User: The target is a metal-binding protein from Alkalibaculum bacchi, possibly just one domain of it, and the binder is a nanobody.

Target sequence: MDKKRTLNLYGFGCTPAMERVISAVDTMSHDEILIVNCDTSCVSGKIRRMCMEKNYRLEIYRIDKNTMRYIISFHNE

Starting nanobody: QVKLEESGGGSVQAGGSLRLSCAASGHISSGQVMGWFRQVPGKEREGVARIIIGRNIRWYADSVRDRFTISQDNAKNTVYLQMNSLKLEDTAIYYCTLDSDYYSLDRDDADVWGQGTQVTVSS

Backbone model:
């Protein structure tokens, strides 16, 4: 069973946005999917690096002109 | 001198599905990026989907969101593109690509290109 949690980060600087992503990820249960909608472009590289280092699942899309969506979950099939 | 060999292209009716394969014939390392671009003749090529080899990290163009899925079989040095709910505008030459590091995941170009495989969607 997948629980979805959405984190909307609009108008934040890089550091505050990434702090909120890390905090959300730190509280994720194994069966959760974290959806991050963020309009801060520098967050993309930081989220990719985190998911590389932690071996998390990540999907990335643009959802509108200024907003990227990052779908993060634990590494399971 | 990695070579990329695409297969699985062809003709399909709108609403149908195809699965493209791309086999690498050389050394591929975890952290490199493989994926797919496409080009309609007379238009600029565009990225379709990319994946970081050895990780479950993927990028998709908005135009294929929820319809296309990229996956990998690292034992075979192969990536796949599952294309569902195909539309007329998906008609293009599809190129497999390879880049040397994961910062290239959303890059609008690529270092290594396959020869391309034609996908044709008809009404």
């Amino acid at each position: 069973m997948d629980k979805k949690r959405t984190l909307n980060l609009y108008g934040f600087g890089c550091t505050p946005a990434m702090e909120r992503v890390i905090s959300a990820v730190d509280t994720m249960s194994h069966d959760e999917i974290l959806i991050v909608n963020c309009d801060t472009s520098c967050v993309s590289g930081k989220i990719r690096r985190m998911c590389m280092e932690k071996n998390y699942r990540l999907e990335i899309y643009r959802i509108d002109k200024n907003t990227m969506r990052y779908i993060i979950s634990f590494h399971n099939e | 001198q990695v070579k990329l060999e695409e297969s699985g292209g062809g003709s399909v009716q709108a609403g149908g599905s195809l699965r493209l394969s791309c086999a690498a014939s050389g050394h591929i390392s975890s952290g490199q990026v493989m994926g797919w671009f496409r080009q309609v003749p007379g238009k600029e090529r565009e990225g379709v989907a990319r994946i970081i080899i050895g990780r479950n990290i993927r990028w998709y163009a908005d135009s294929v969101r929820d319809r296309f899925t990229i996956s990998q079989d690292n034992a075979k040095n192969t990536v796949y593109l599952q294309m569902n709910s195909l539309k007329l505008e998906d008609t293009a030459i599809y190129y497999c690509t390879l880049d040397s590091d994961y910062y290239s995941l959303d890059r609008d170009d690529a270092d290594v290109w396959g020869q391309g495989t034609q996908v044709t969607v008809s009404s």

Where do they meet?

Model: The target's site spans a helix bearing R48, R49, C51 and M52 and a strand running from R57 to I63. The nanobody's CDR2 pairs with that strand through backbone hydrogen bonds, while CDR3 reaches the helix. Numbering is sequential along each chain, not an antibody scheme, and mutations always refer to the binder. All structures and outcomes here are computed predictions, not measurements.

User: The first step is N56D with Y103D. N56 lies against target R57 and makes a backbone hydrogen bond to target L58, while Y103 grazes target R48 and R49. What happens?

Model: The pair is expected to enhance affinity and becomes the baseline. D56 keeps those contacts and adds a salt bridge to target R57, while D103 only brushes target R48. Acidic side chains plausibly suit this arginine-rich surface, though the two mutations aren't separated.

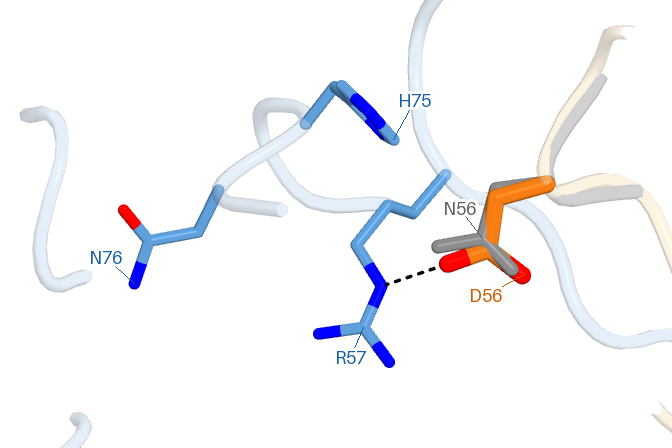
N56D near target R57 and H75, with the old side chain gray, the new one orange and target residues blue. Dashes in these pictures mark polar contacts in a single prediction; the text follows the consensus of the predictions, so the two can differ.

User: Next come G31T, L105D and D106N. G31 skims target M52, L105 rests on target R48, and D106 forms a salt bridge with that arginine.

Model: These are expected to reduce affinity, so the baseline stays. D105 reaches target S44 and M68, N106 just grazes target R62, and T31 finds no lasting partner. Binder R55 also loses its hydrogen bond to the target backbone. Giving up the hold on target R48 is a likely cost.

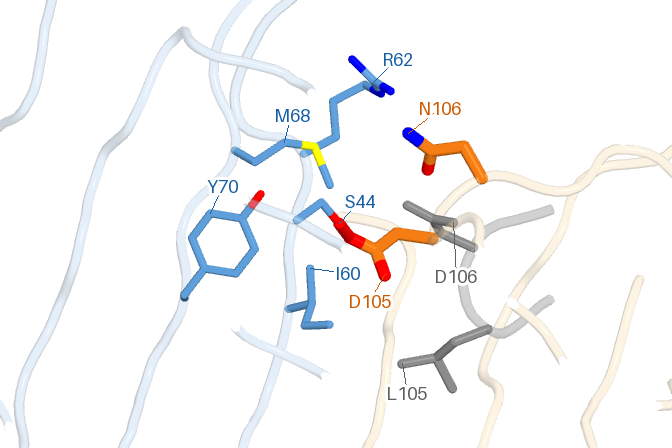
L105D and D106N near target S44, R62 and M68, with the old binder laid onto the new pose.

User: What about D56T and Y102Q? D56 has its salt bridge to target R57, and Y102 leans on target M52.

Model: Affinity is expected to fall. T56 hydrogen-bonds to target H75, Q102 still meets target M52, and binder D103 gains a salt bridge to target R49. That apparently fails to offset losing the charge at 56, the ring at 102, or both.

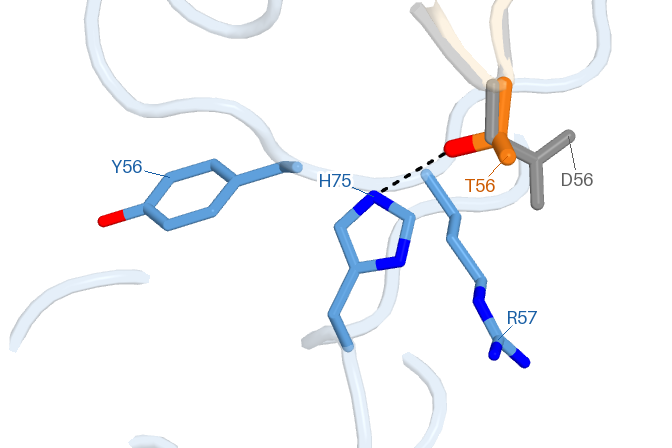
D56T beside target Y56, R57 and H75.

User: And Y102R alone, replacing that same ring against target M52?

Model: This is expected to reduce affinity as well. R102 still touches the methionine, but binder R58 loses its salt bridge to target E59. A positive charge is probably unwelcome so near target R48 and R49.

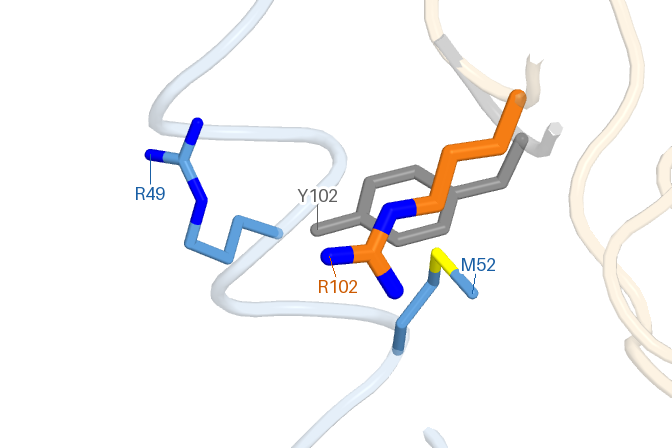
Y102R beside target R49 and M52.

User: How does L105F do, where the leucine sits against target R48?

Model: Predicted affinity is essentially unchanged, and the leucine stays. F105 covers target R48 and extends to target I60, but the extra contact brings no evident benefit.

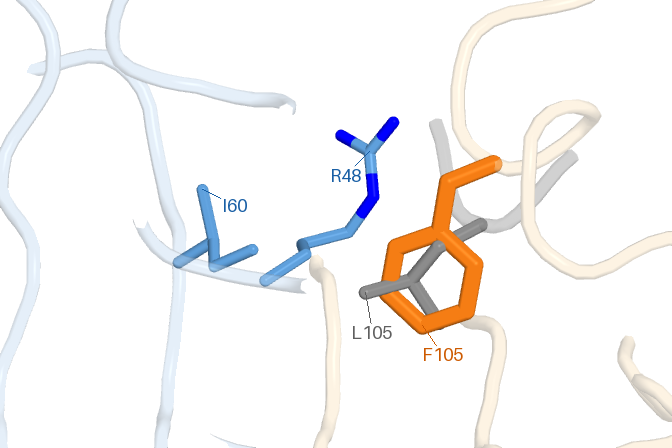
L105F with target R48 and I60.

User: Now R55Y, Y102P and D109E. R55 lies on target M52 and hydrogen-bonds to its backbone, Y102 touches the same residue, and D109 has no consistent contact.

Model: Together they are expected to enhance affinity greatly, making a new baseline. Y55 and P102 both sit against target M52, the backbone at 102 hydrogen-bonds to target R48, and binder D103 gains a salt bridge to target R49. E109 stays clear of the target, and binder R58 loses its salt bridge. Removing a positive charge and stiffening CDR3 with proline could both help, but no single mutation can take the credit.

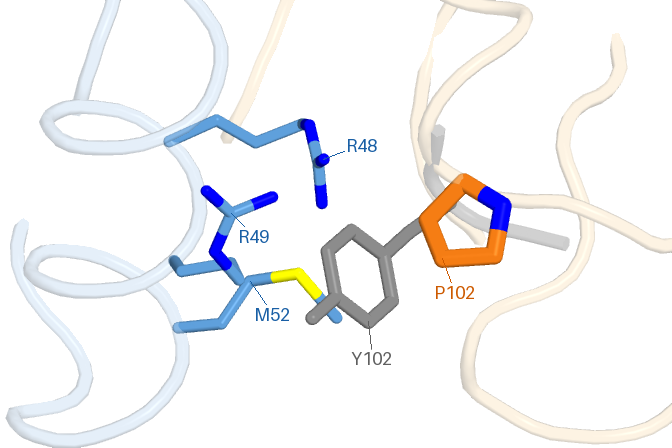
Y102P among target R48, R49 and M52.

User: The next step is P102I with L105W. The proline contacts target M52 and R48, and the leucine also contacts R48.

Model: A reduction in affinity is expected. I102 keeps the proline's contacts and W105 adds target I60, yet binder I52 leaves target R48 and binder D106 loses a hydrogen bond to target S44. Bulkier side chains or a looser loop may disturb the neighbors.

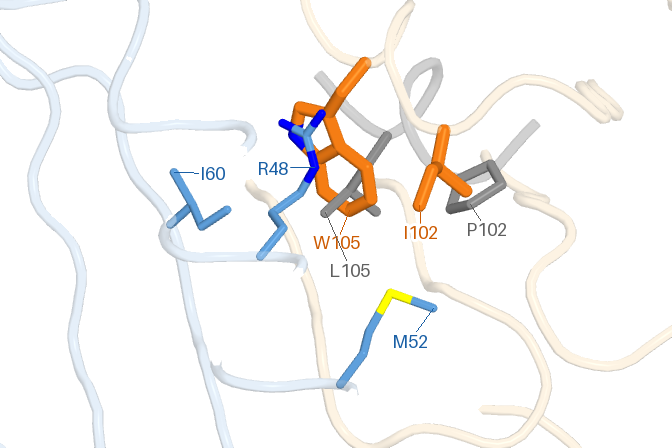
P102I and L105W with target R48, M52 and I60.

User: Then Y55G, I57L and D103G? Y55 rests on target M52, I57 nestles among target C51, M52 and L58, and D103 pairs with target R48 and R49.

Model: They are expected to reduce affinity sharply. The variant can't be placed reliably on the target, so its contacts are unknown. Stripping away a ring and a charge while reshaping a hydrophobic contact probably removes too much support.

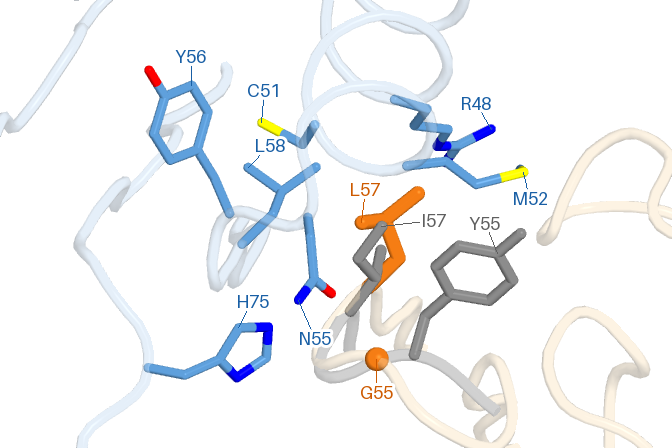
I57L and Y55G near target C51, M52 and L58.

User: What if the only mutation is D103Y, at the aspartate bridging target R48 and R49?

Model: Restoring the tyrosine is expected to reduce affinity. It offers a hydrogen bond to target R49 in place of the salt bridges. With this position isolated, the result suggests that the negative charge matters.

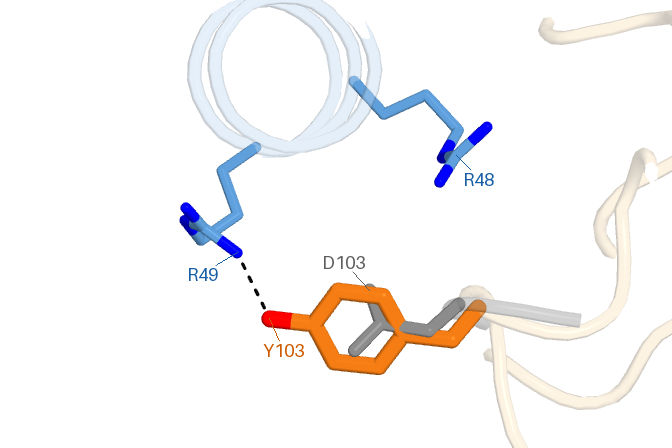
D103Y facing target R48 and R49.

User: L105F comes up again, on the current baseline, with the leucine still against target R48.

Model: This time it is expected to enhance affinity, and it joins the baseline. F105 lies on target R48, binder Y60 gains contact with target E59, and binder D106 loses its hydrogen bond to target S44. An aromatic ring can stack well on arginine, but the contacts don't explain why it helps only now. The intervening mutations may have altered its setting.

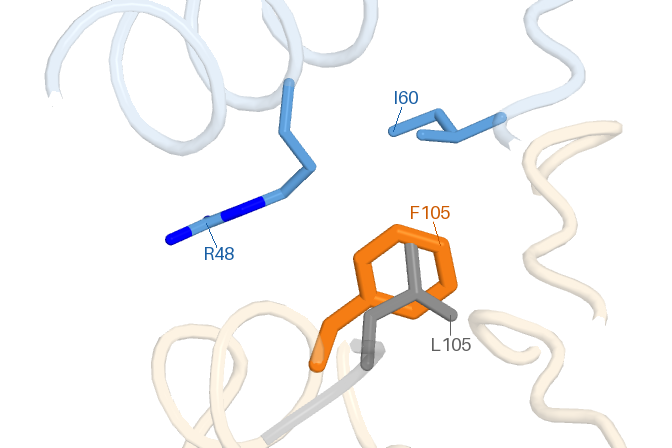
L105F beside target R48 and I60.

User: How about I53T, D56N and S100Y? I53 and S100 have no regular target partner, while D56 touches target H75, pairs with target R57 and bonds to the target backbone.

Model: Expected affinity goes down. T53 and Y100 remain out of contact, and N56 keeps the backbone bond but loses the salt bridge and target H75. That loss is the most visible explanation, though the other mutations could affect loop shape.

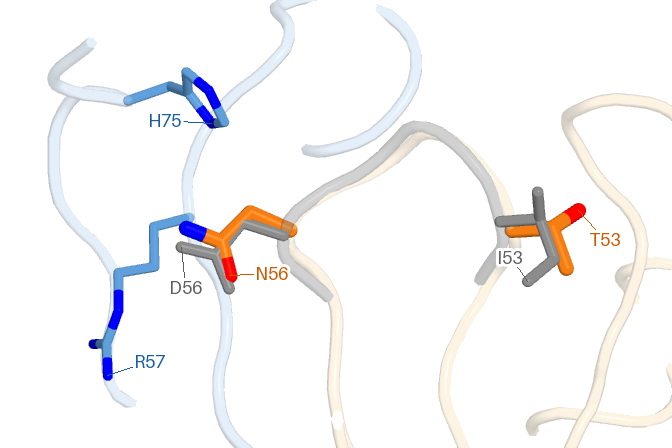
D56N and I53T, with target R57 and H75.

User: Next are G31M, P102E and D106L. G31 grazes target M52, P102 sits against it, and D106 has its salt bridge to target R48.

Model: The combination is expected to reduce affinity substantially. M31 and E102 both contact target M52, and E102 pairs with target R48, while L106 merely brushes target S44. The new salt bridge seemingly can't make up for losing the proline, the aspartate or both, and the larger residue at 31 may also contribute.

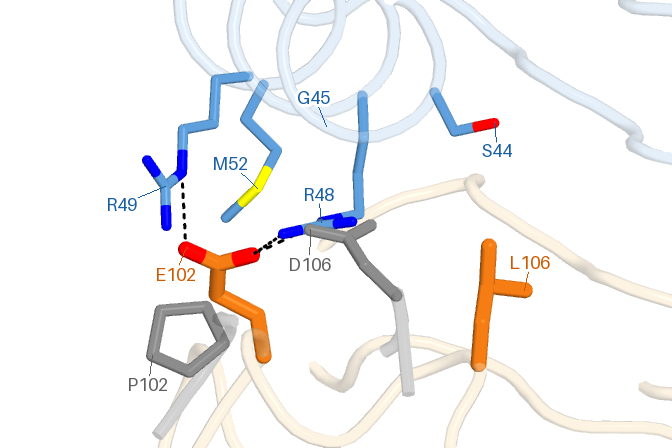
P102E and D106L near target S44, R48 and M52.

User: And Y55F with F105G? Those rings lie on target M52 and R48, respectively.

Model: That step is expected to reduce affinity. F55 preserves its contact, but G105 has no side chain to offer, and binder P102 slips off target M52. Although binder I57 and W59 now touch target R48, the missing ring at 105 seems a likelier cause than the missing hydroxyl at 55.

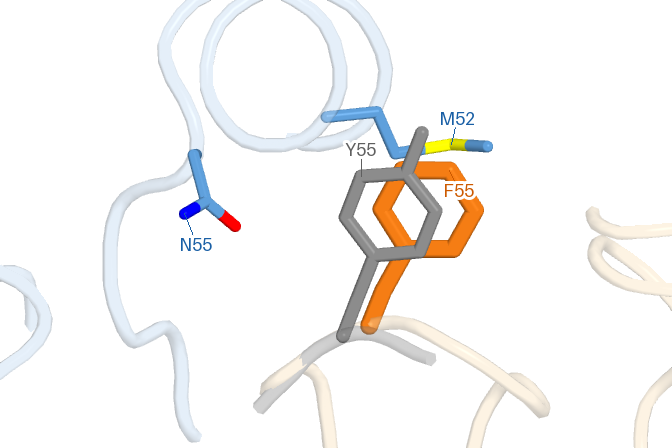
Y55F beside target M52 and N55.

User: What does R58S do? Binder R58 makes backbone hydrogen bonds with target L58 and I60, and its charge sits close to target R57.

Model: Little change in affinity is expected, so the arginine stays. S58 keeps the backbone bonds and removes the like-charge pairing, with no clear gain. This position appears to work mainly through its backbone.

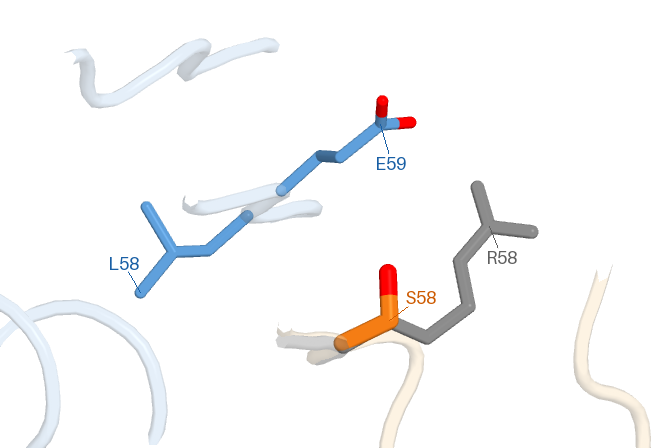
R58S alongside target L58 and E59.

User: Now D56N, F105L and E109D. D56 engages target R57 and H75, F105 covers target R48, and E109 is off the interface.

Model: These reversions are expected to reduce affinity. N56 gives up the salt bridge and target H75, L105 still touches target R48, and D109 remains uninvolved. Binder D106 trades its salt bridge for a hydrogen bond to target S44. A looser grip on the target's arginines is the probable cause.

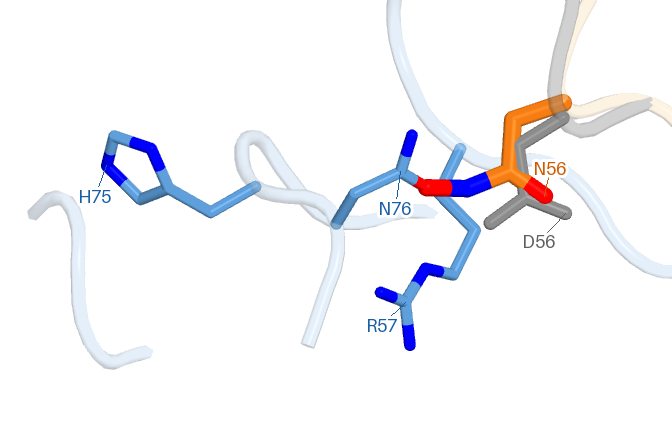
D56N near target R57, H75 and N76.

User: What about I57G alone, where the isoleucine fits among target C51, M52 and L58?

Model: It is expected to reduce affinity severely, and no trustworthy binding arrangement emerges. The isoleucine probably serves as a hydrophobic anchor between the target's helix and strand, a space that glycine leaves empty.

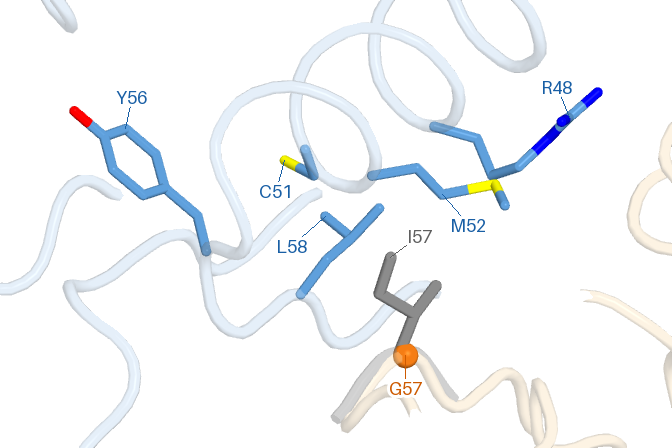
I57G near target C51, M52 and L58, with the variant laid onto the earlier design's pose.

User: And D56N, S100R and F105L? D56 pairs with target R57, S100 makes no lasting contact, and F105 rests on target R48.

Model: A large drop in affinity is expected. N56 again lacks the salt bridge, L105 stays on target R48, and R100 finds no partner. The contacts don't explain why this fares worse than the earlier reversions, though extra positive charge facing a basic surface might.

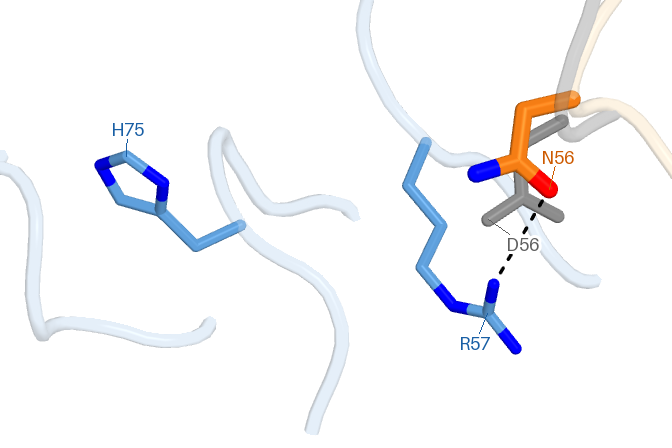
D56N with target R57 and H75.

User: Which design comes out best overall?

Model: The baseline carrying R55Y, N56D, Y102P, Y103D, L105F and D109E. Its interface is confidently modelled, and it is expected to have much higher affinity than the starting nanobody.

Final sequence: QVKLEESGGGSVQAGGSLRLSCAASGHISSGQVMGWFRQVPGKEREGVARIIIGYDIRWYADSVRDRFTISQDNAKNTVYLQMNSLKLEDTAIYYCTLDSDPDSFDRDEADVWGQGTQVTVSS

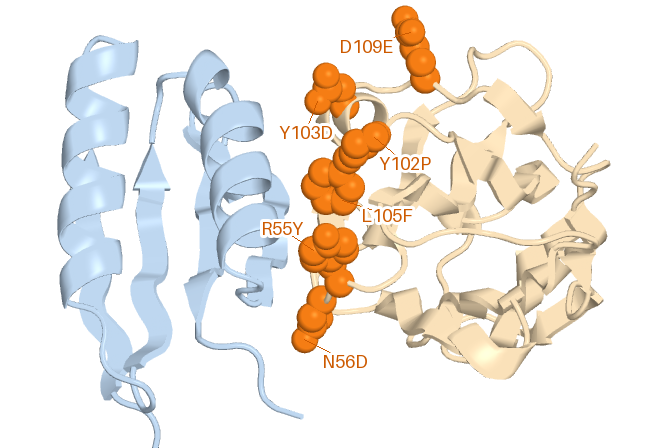
The whole final complex, with the target pale blue, the binder pale orange and side chains that differ from the start as orange spheres.

User: So what does this target want from a binder?

Model: The predictions favor backbone pairing from binder positions 56, 58 and 60 to target L58 and I60, with a hydrophobic anchor, isoleucine here, at binder 57. Around target M52, they favor tyrosine at 55 and proline at 102, though those were only introduced together.

For the target's arginines, they favor aspartate at binder 56 facing R57, at 103 facing R48 and R49, and at 106 facing R48, with phenylalanine at 105 over R48. The cases for 103 and 105 rest on single mutations, although the benefit at 105 depends on the surrounding sequence. Binder 58 tolerates serine.

They argue against shrinking the anchor, removing those acidic side chains or placing arginine at binder 102. Extra contacts alone are no guide, since several variants gain some and still lose predicted affinity.